Mutational analysis of a minibinder designed against a Comamonas DUF7684 protein

The target is a DUF7684 family protein from Comamonas, or possibly one domain of it. The binder is a three-helix protein of 84 residues.

Target sequence: MTVFNLEMIDLQSIGSIVLTPHPSVCLLVIDAISPAMDFKGLVRTLIPAGCQYFMILGHAAEDVHDALDDAIDNCDLGYCGTPTAVHNDESTEDVASFLLNAAIPGESNVRCVVGYDNEYDAVPEIVQKLRVEYSRSK

Starting binder sequence: SRERILEHVKRRILNFIHNGLIRLRIARAETLEQRREIYSLVADQVERQVRRKRRRNGLSDEEYAELRAVAEEGLAELRAIAEA

Folding the sequences together gives this model.
Amino acid sequence: MTVFNLEMIDLQSIGSIVLTPHPSVCLLVIDAISPAMDFKGLVRTLIPAGCQYFMILGHAAEDVHDALDDAIDNCDLGYCGTPTAVHNDESTEDVASFLLNAAIPGESNVRCVVGYDNEYDAVPEIVQKLRVEYSRSK
Amino acid sequence: SRERILEHVKRRILNFIHNGLIRLRIARAETLEQRREIYSLVADQVERQVRRKRRRNGLSDEEYAELRAVAEEGLAELRAIAEA
């Protein structure tokens, strides 16, 4: 009966993404920041959708972290406390375990949002690890 | 302004330390050793973030000392929670 609640989003299409509100942990996998990347749109879409934590991976993760912090601080949503952290020093298994197990204890329906900026090989591996970890935690 | 920049980076560090997900992670740990491991991961993340914010914002030695003091106070509070 339990369904793994995973949403894959293309960050280059953030303006067209529709997410119903639901408690979420967001994993952003970003290899390079492009001039078209809309961090304000990302914040305005994901925080009202229920994002409670931004995990950041990828070659651009430190730059994304700074840009995301600035966007959160400058958003007019009145909600400026959402934590952000770079997790590049962790294995994909540890990242998947944190995402699935650090959310709300006892909650079985926290949404895992995976945002990506290209067809990066690491994204399928992370998704596979998330599915494996979900099966174990059941 | 330099004061605005420093207050921004302090706020981001404290938001990370005091967020509910870290408290939930600690609450899910079954042993004191596991809670200490989670604290250690958070402290490592805070150290990385503090150094990055210093570098990215060009903080003076005085500004950096202020940021570190705020981070150390927040981490001491979290450590007390983890060891309760």
């Amino acid at each position: 009966m339990t369904v793994f609640n995973l949403e894959m989003i293309d960050l280059q299409s953030i303006g067209s993404i529709v997410l119903t509100p639901h408690p979420s942990v967001c994993l952003l996998v970003i290899d390079a920041i492009s001039p078209a990347m809309d961090f304000k749109g990302l914040v305005r879409t994901l925080i009202p959708a229920g994002c409670q934590y931004f995990m950041i991976l990828g070659h651009a993760a430190e730059d994304v972290h700074d840009a995301l912090d600035d966007a959160i601080d400058n958003c007019d949503l009145g909600y400026c406390g959402t934590p952000t952290a770079v997790h590049n020093d962790e294995s994909t298994e540890d990242v998947a375990s944190f995402l699935l197990n650090a959310a709300i204890p006892g909650e079985s329906n926290v949404r895992c949002v995976v945002g990506y900026d290209n067809e990066y090989d690491a994204v399928p591996e992370i998704v596979q690890k998330l599915r494996v970890e979900y099966s174990r935690s059941k | 302004s330099r004061e605005r920049i420093l207050e921004h980076v302090k706020r981001r560090i404290l938001n990370f330390i005091h967020n509910g997900l870290i408290r939930l992670r600690i609450a899910r740990a079954e042993t004191l050793e596991q809670r200490r491991e989670i604290y250690s991961l958070v402290a490592d993340q805070v150290e990385r973030q503090v150094r990055r914010k210093r570098r990215r914002n060009g903080l003076s030695d005085e500004e950096y000392a202020e940021l570190r003091a705020v981070a150390e106070e927040g981490l001491a509070e979290l450590r007390a929670i983890a060891e309760a």

The site on the target includes an acidic helical face (E62, D63, D66, D69, D70 and D73, with H65 among them). Nearby lie the strand residues Y53, A85 and V86, a helical stretch from S97 to A103, and loops carrying Q52, G81, P83, E90 and P105.

All structures and effects described here are computed, from predicted complexes assessed at their interface, and none is measured. Each mutant is made from, and compared with, the best design so far, called the reference. Mutated residues belong to the binder, and the partners they touch belong to the target.

1. F16→P + R25→F + R52→K alters all three helices. F16 rests on Y53 and A85, R25 on A102, and R52 lies along E62 and H65 while pairing with D66. Computed binding goes down sharply, and no reliable complex is predicted. Proline may disrupt helix 1, though the other mutations could also contribute.

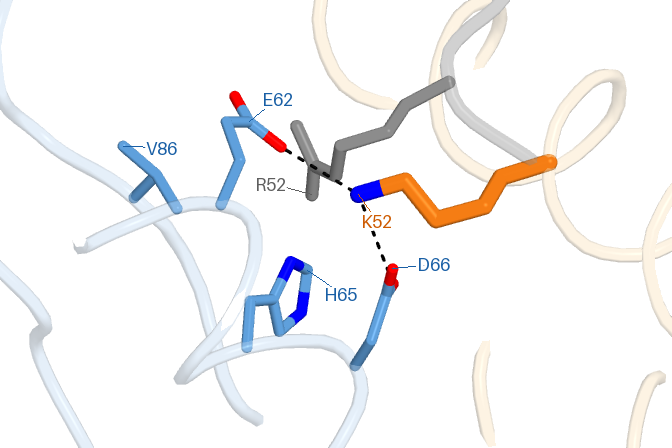
R52→K near target E62, H65, D66 and V86, with the old side chain gray, the new one orange and target residues blue. Dashes in these pictures mark polar contacts in a single prediction; the text counts only contacts that most of the models share.

2. F16→L + R25→V + R52→H puts smaller side chains at the same positions, with the same contacts at stake. Computed binding again goes far down, leaving the binder's placement uncertain. No proline is involved, so lost aromatic surface or lost positive charge may be enough.

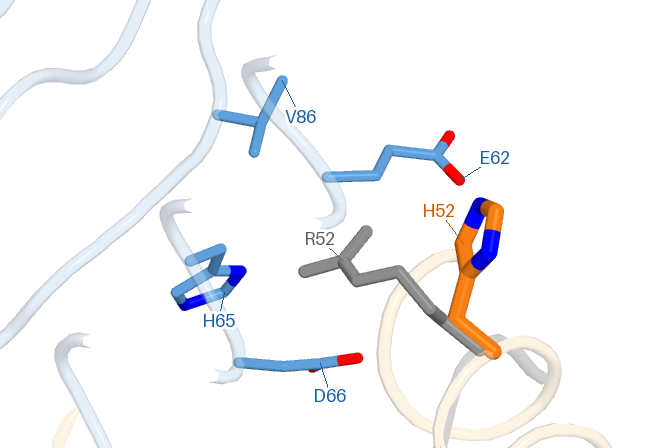
R52→H, overlaid on the reference pose, with target E62, H65, D66 and V86.

3. N19→D + R48→F + R56→N changes a loop residue touching P83 and two helix 3 arginines, R48 paired with D89 and R56 with D63 and D66. Computed binding goes down steeply, without a credible docked structure. Removing two positive charges and adding a negative one probably suits this acidic surface poorly.

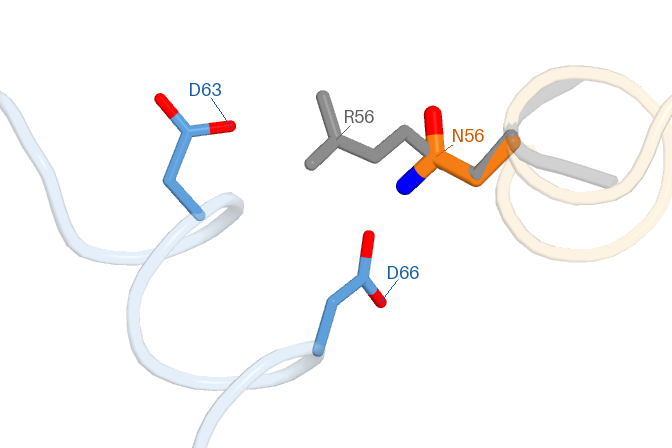
R56→N, overlaid on the reference pose, with target D63 and D66.

4. In H8→R + Q49→L, the original histidine touches D69 and hydrogen-bonds to D73, while the glutamine touches H65 and bonds to the T84 backbone. Computed binding is essentially unchanged, and the reference stays. R8 forms a salt bridge with D73, but L49 only grazes H65 and has no side-chain group for hydrogen bonding. A gain and a loss may cancel.

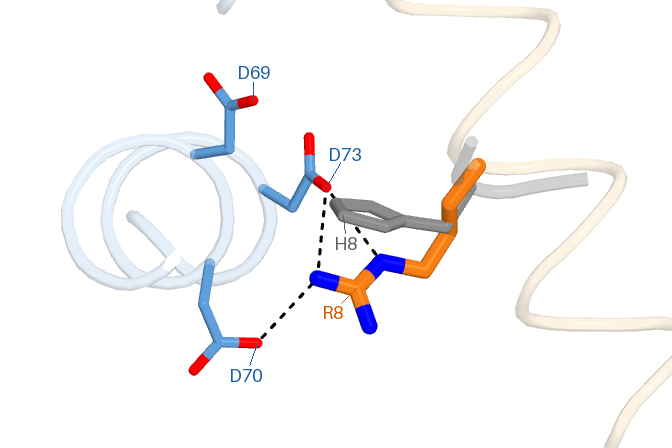
H8→R beside target D69, D70 and D73.

5. H8→R + Q45→H + R52→Y combines the same histidine replacement with changes to Q45, which bonds to the V86 backbone, and R52, the partner of E62, H65 and D66. Computed binding goes up, and this mutant becomes the reference. R8 bridges both D70 and D73, H45 bonds to Y53 and touches F98, and Y52 lies against E62, H65 and V86. Ring packing may compensate for the lost D66 salt bridge, although no single mutation can be credited.

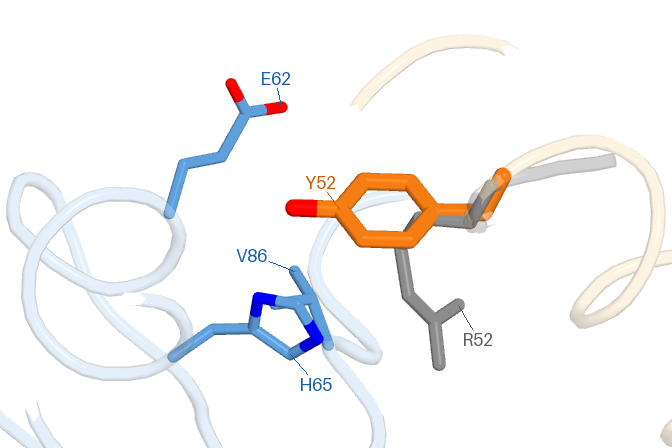
R52→Y, with the old binder overlaid on the new pose, near target E62, H65 and V86.

6. R12→K + H18→F + L24→R begins at a well-connected arginine, which pairs with D69 and D73, bonds to the D69 and T82 backbones, and touches I72 and P83. H18 has no stable partner, and L24 touches G106. Computed binding holds level, so the reference is retained. K12 keeps the D69 bridge and the T82 bond, while F18 and R24 make no lasting contact. Lysine apparently supplies what matters most at position 12.

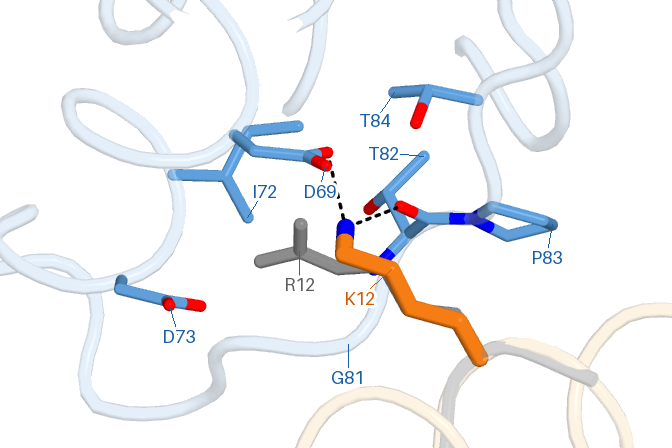
R12→K among target D69, I72, D73, T82 and P83.

7. R4→K + R12→I + Y52→T changes R4, which just brushes D73 and N74, together with R12 at D69 and D73 and Y52 at E62, H65 and V86. Computed binding goes down heavily, and the predicted docking is unreliable. Isoleucine cannot form salt bridges and threonine covers less surface than tyrosine, so either is a likelier cause than the conservative change at position 4.

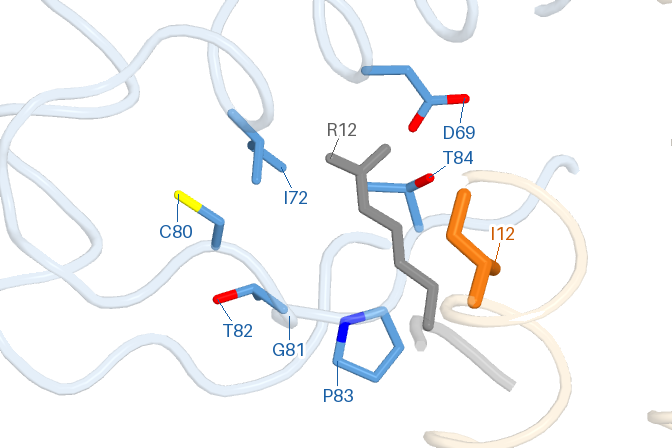
R12→I near target D69, I72, T82 and P83.

8. R48→Q + R56→N replaces the arginine now paired with E90 and the one paired with E62, D63 and D66. Computed binding goes down a long way, with no dependable complex. Both replacements remain polar, which suggests that at least one position needs the charge or reach of arginine.

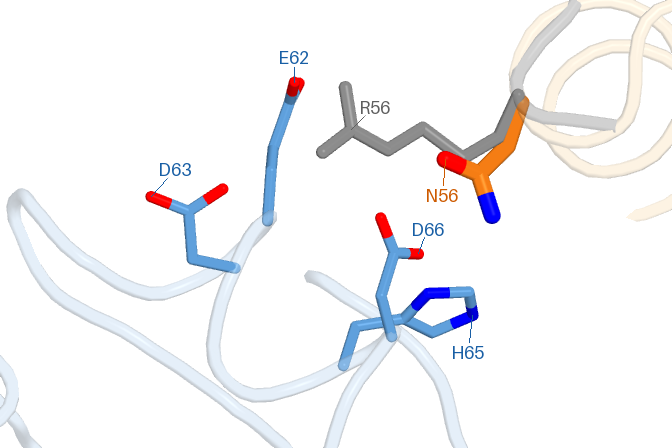
R56→N, overlaid on the reference pose, with target E62, D63 and D66.

9. R25→Y + R28→Y + R56→Y exchanges three arginines for tyrosines. R25 bonds to the N101 backbone and touches I104, R28 bonds to the G106 backbone, and R56 meets its three acidic partners. Computed binding goes far down, and no convincing arrangement emerges. The exchange accepted at position 52 evidently does not generalize, perhaps because so much charge is lost at once.

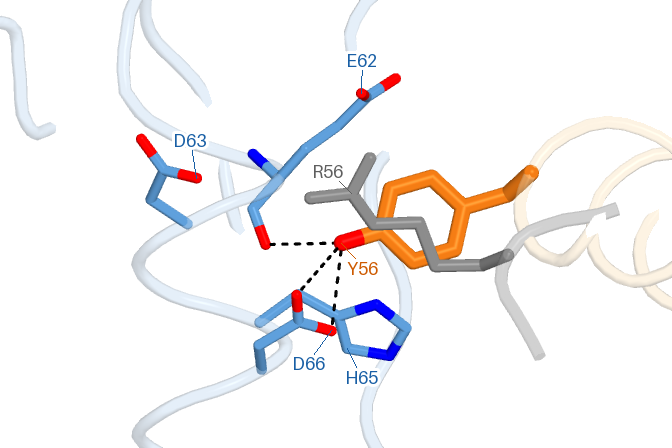
R56→Y beside target E62, D63, H65 and D66.

10. In R12→E + N15→D + R48→L, the outgoing arginines pair with D69 and D73 and with E90, respectively, and N15 bonds to Y79 and the G81 backbone. Computed binding goes down sharply, and the binder cannot be placed with confidence. Two new carboxylates near the acidic helix would be expected to repel it.

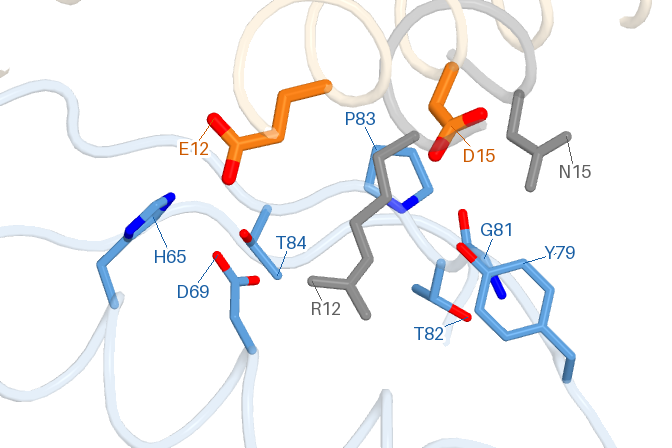
R12→E and N15→D near target D69, Y79, G81 and P83.

11. L41→K + R48→Q + R56→N repeats the eighth mutant's changes at the E90 and E62, D63 and D66 contacts, and also replaces a leucine that skims F98. Once more computed binding goes down steeply, without a trustworthy structure. A positive charge added elsewhere does not rescue the pair, suggesting that the placement of charge matters.

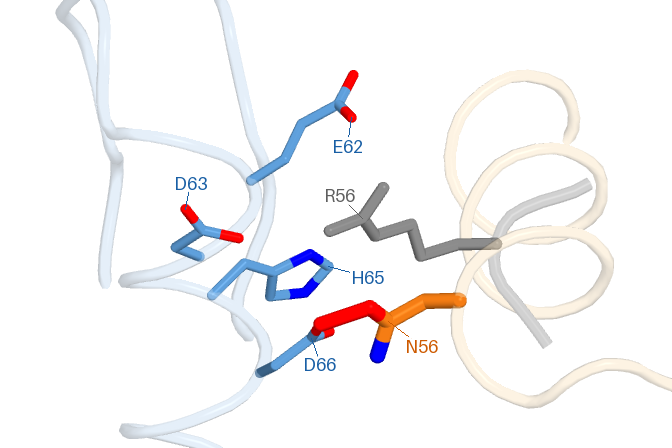
R56→N with target E62, D63, H65 and D66.

12. R12→K + F16→Y + L21→F changes the arginine at D69 and D73, the ring resting on Y53, P83 and F98, and a helix 2 leucine touching Q52, I104 and P105. Computed binding goes up, and all three mutations are carried forward. K12 keeps both salt bridges, Y16 hydrogen-bonds to Y53, and F21 spreads across P23, V25, Q52, A103, P105 and V110. Since K12 also appeared in a neutral mutant, the aromatic changes are the likelier source of the gain.

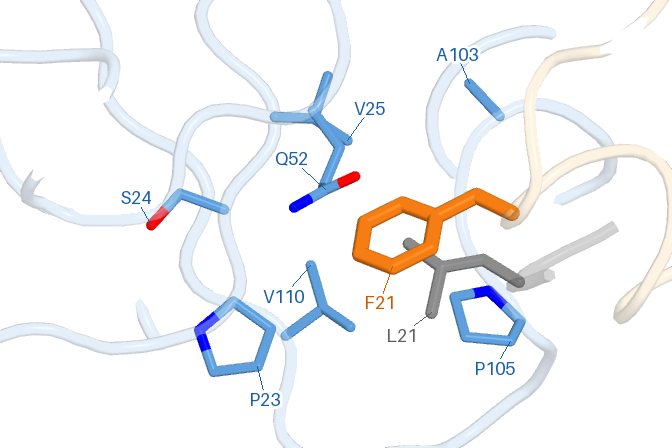
L21→F among target P23, V25, Q52, A103, P105 and V110.

13. F21→A + Q49→W shrinks that broadly packed phenylalanine and enlarges a glutamine that touches A85 and bonds to the V86 backbone. Computed binding goes down by a large margin. A21 reaches only P105, while W49 lies over P83, T84 and A85. The packing lost at position 21 plausibly outweighs this addition, though tryptophan may itself disturb the fit.

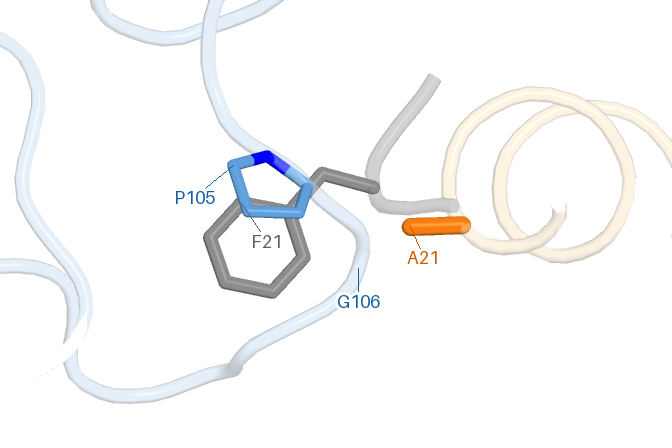
F21→A, with the old binder overlaid on the new pose, near target P105 and G106.

14. K12→G + N15→E + R28→K alters the lysine bridging D69 and D73, an asparagine against G81, and an arginine in faint contact with P105 and S108. Computed binding goes down, clearly but less drastically. G12 loses both bridges, E15 bonds to Y79, and K28 has no steady partner. The binder's R8 now pairs with D69 in place of D70, which may soften the loss.

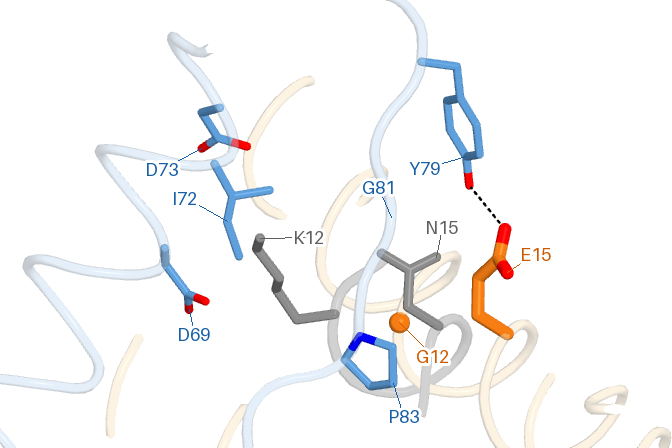
N15→E and K12→G near target D69, D73, Y79 and G81.

15. R25→D + Y52→L + R55→K affects an arginine spread along the N101 to G106 segment, the tyrosine on E62 and V86, and an arginine paired with E62. Computed binding goes down greatly, and no well-defined complex remains. Aspartate is too short to cover the same segment and leucine lacks a flat ring, but their effects cannot be separated.

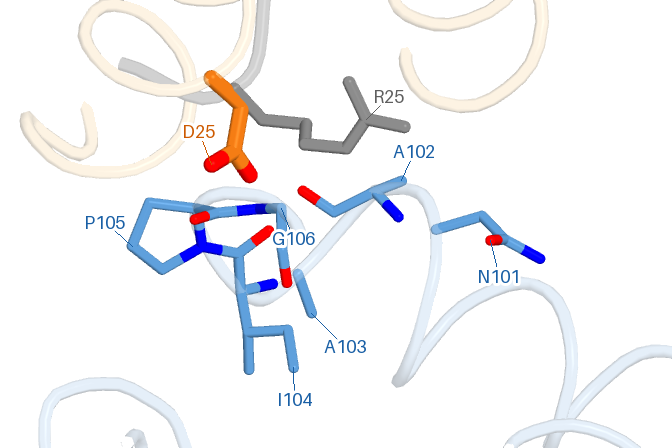
R25→D, overlaid on the reference pose, with target N101, A102, I104, P105 and G106.

16. F21→Y + L24→R modifies the ring lying between P23, V25, Q52, A103, P105 and V110, and a leucine against P105. Computed binding goes up substantially, making this the new reference. Y21 hydrogen-bonds to Q52 and still packs on P105, whereas R24 hardly reaches E107. The binder's Y16 also trades its Y53 hydrogen bond for one to the A102 backbone. The new hydroxyl and a charge near E107 may both help, but the contacts do not fully explain so large a gain.

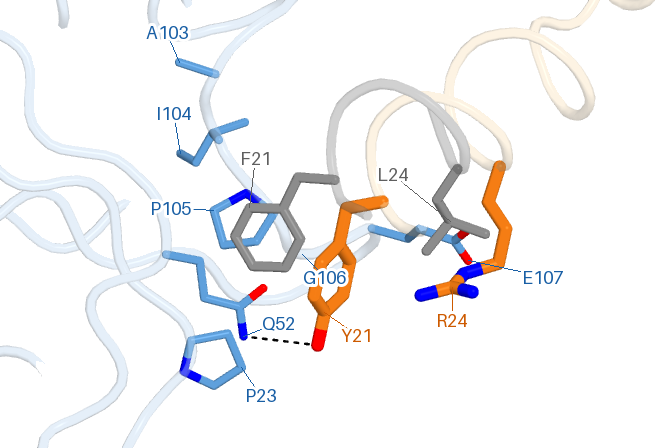
F21→Y and L24→R near target Q52, P105 and E107.

17. R8→H + Y16→W restores the starting histidine where arginine bridges D70 and D73, and enlarges the tyrosine that rests on Y53, P83 and F98 and bonds to the A102 backbone. Computed binding goes far down. H8 scarcely meets D73, while W16 keeps the packing and bonds to Y53 instead of A102. The lost salt bridges are a plausible cause, though the bulkier ring may share responsibility.

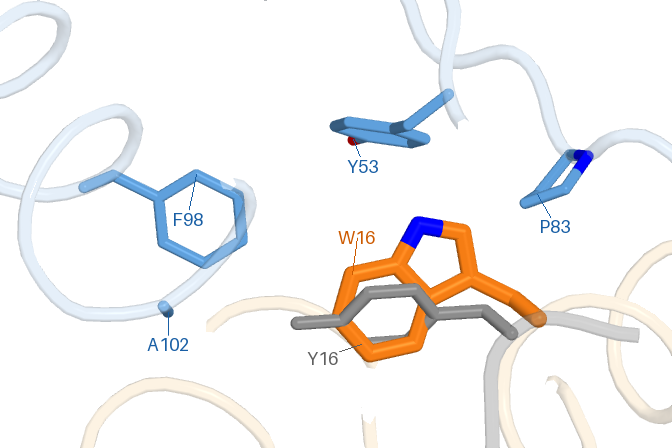
Y16→W among target Y53, P83, F98 and A102.

The best design overall is the sixteenth mutant, whose computed binding is far above that of the start and whose interface is confidently predicted. It carries H8→R + R12→K + F16→Y + L21→Y + L24→R + Q45→H + R52→Y.

Final binder sequence: SRERILERVKRKILNYIHNGYIRRRIARAETLEQRREIYSLVADHVERQVRYKRRRNGLSDEEYAELRAVAEEGLAELRAIAEA

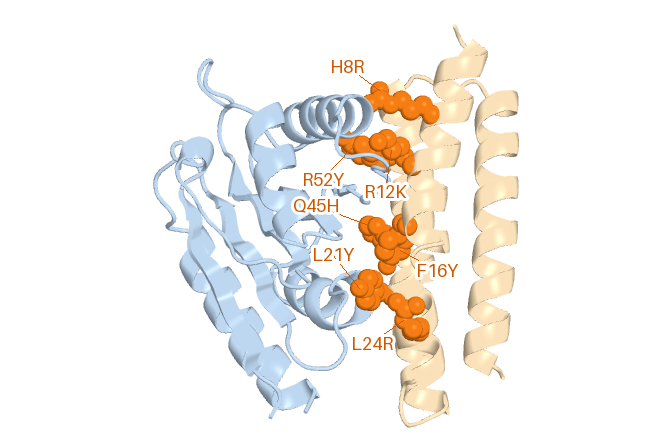
The final complex, with the target pale blue, the binder pale orange and side chains that differ from the start shown as orange spheres.

The predictions favor a binder that meets this target's acidic residues with long, positively charged side chains. On helix 1, R8, R11 and either lysine or arginine at position 12 address target D69, D70 and D73. On helix 3, R48 pairs with target E90, R55 with E62, and R56 with E62, D63 and D66. On helix 2, R25 follows the target's L100 and N101, and R28 pairs with E107.

Among these charges, the predictions favor rings that can both pack and hydrogen-bond: binder Y16 on target Y53, P83 and F98, Y21 on Q52 and P105, H45 at Y53 and F98, and Y52 over H65 and V86. They disfavor acidic residues at binder positions 12 and 15, loss of arginine at 25, 48 or 56, small side chains at 21 or 52, and proline, leucine or tryptophan at 16. Because every mutant combines several mutations, these preferences are inferred from combinations and remain tentative for any one position.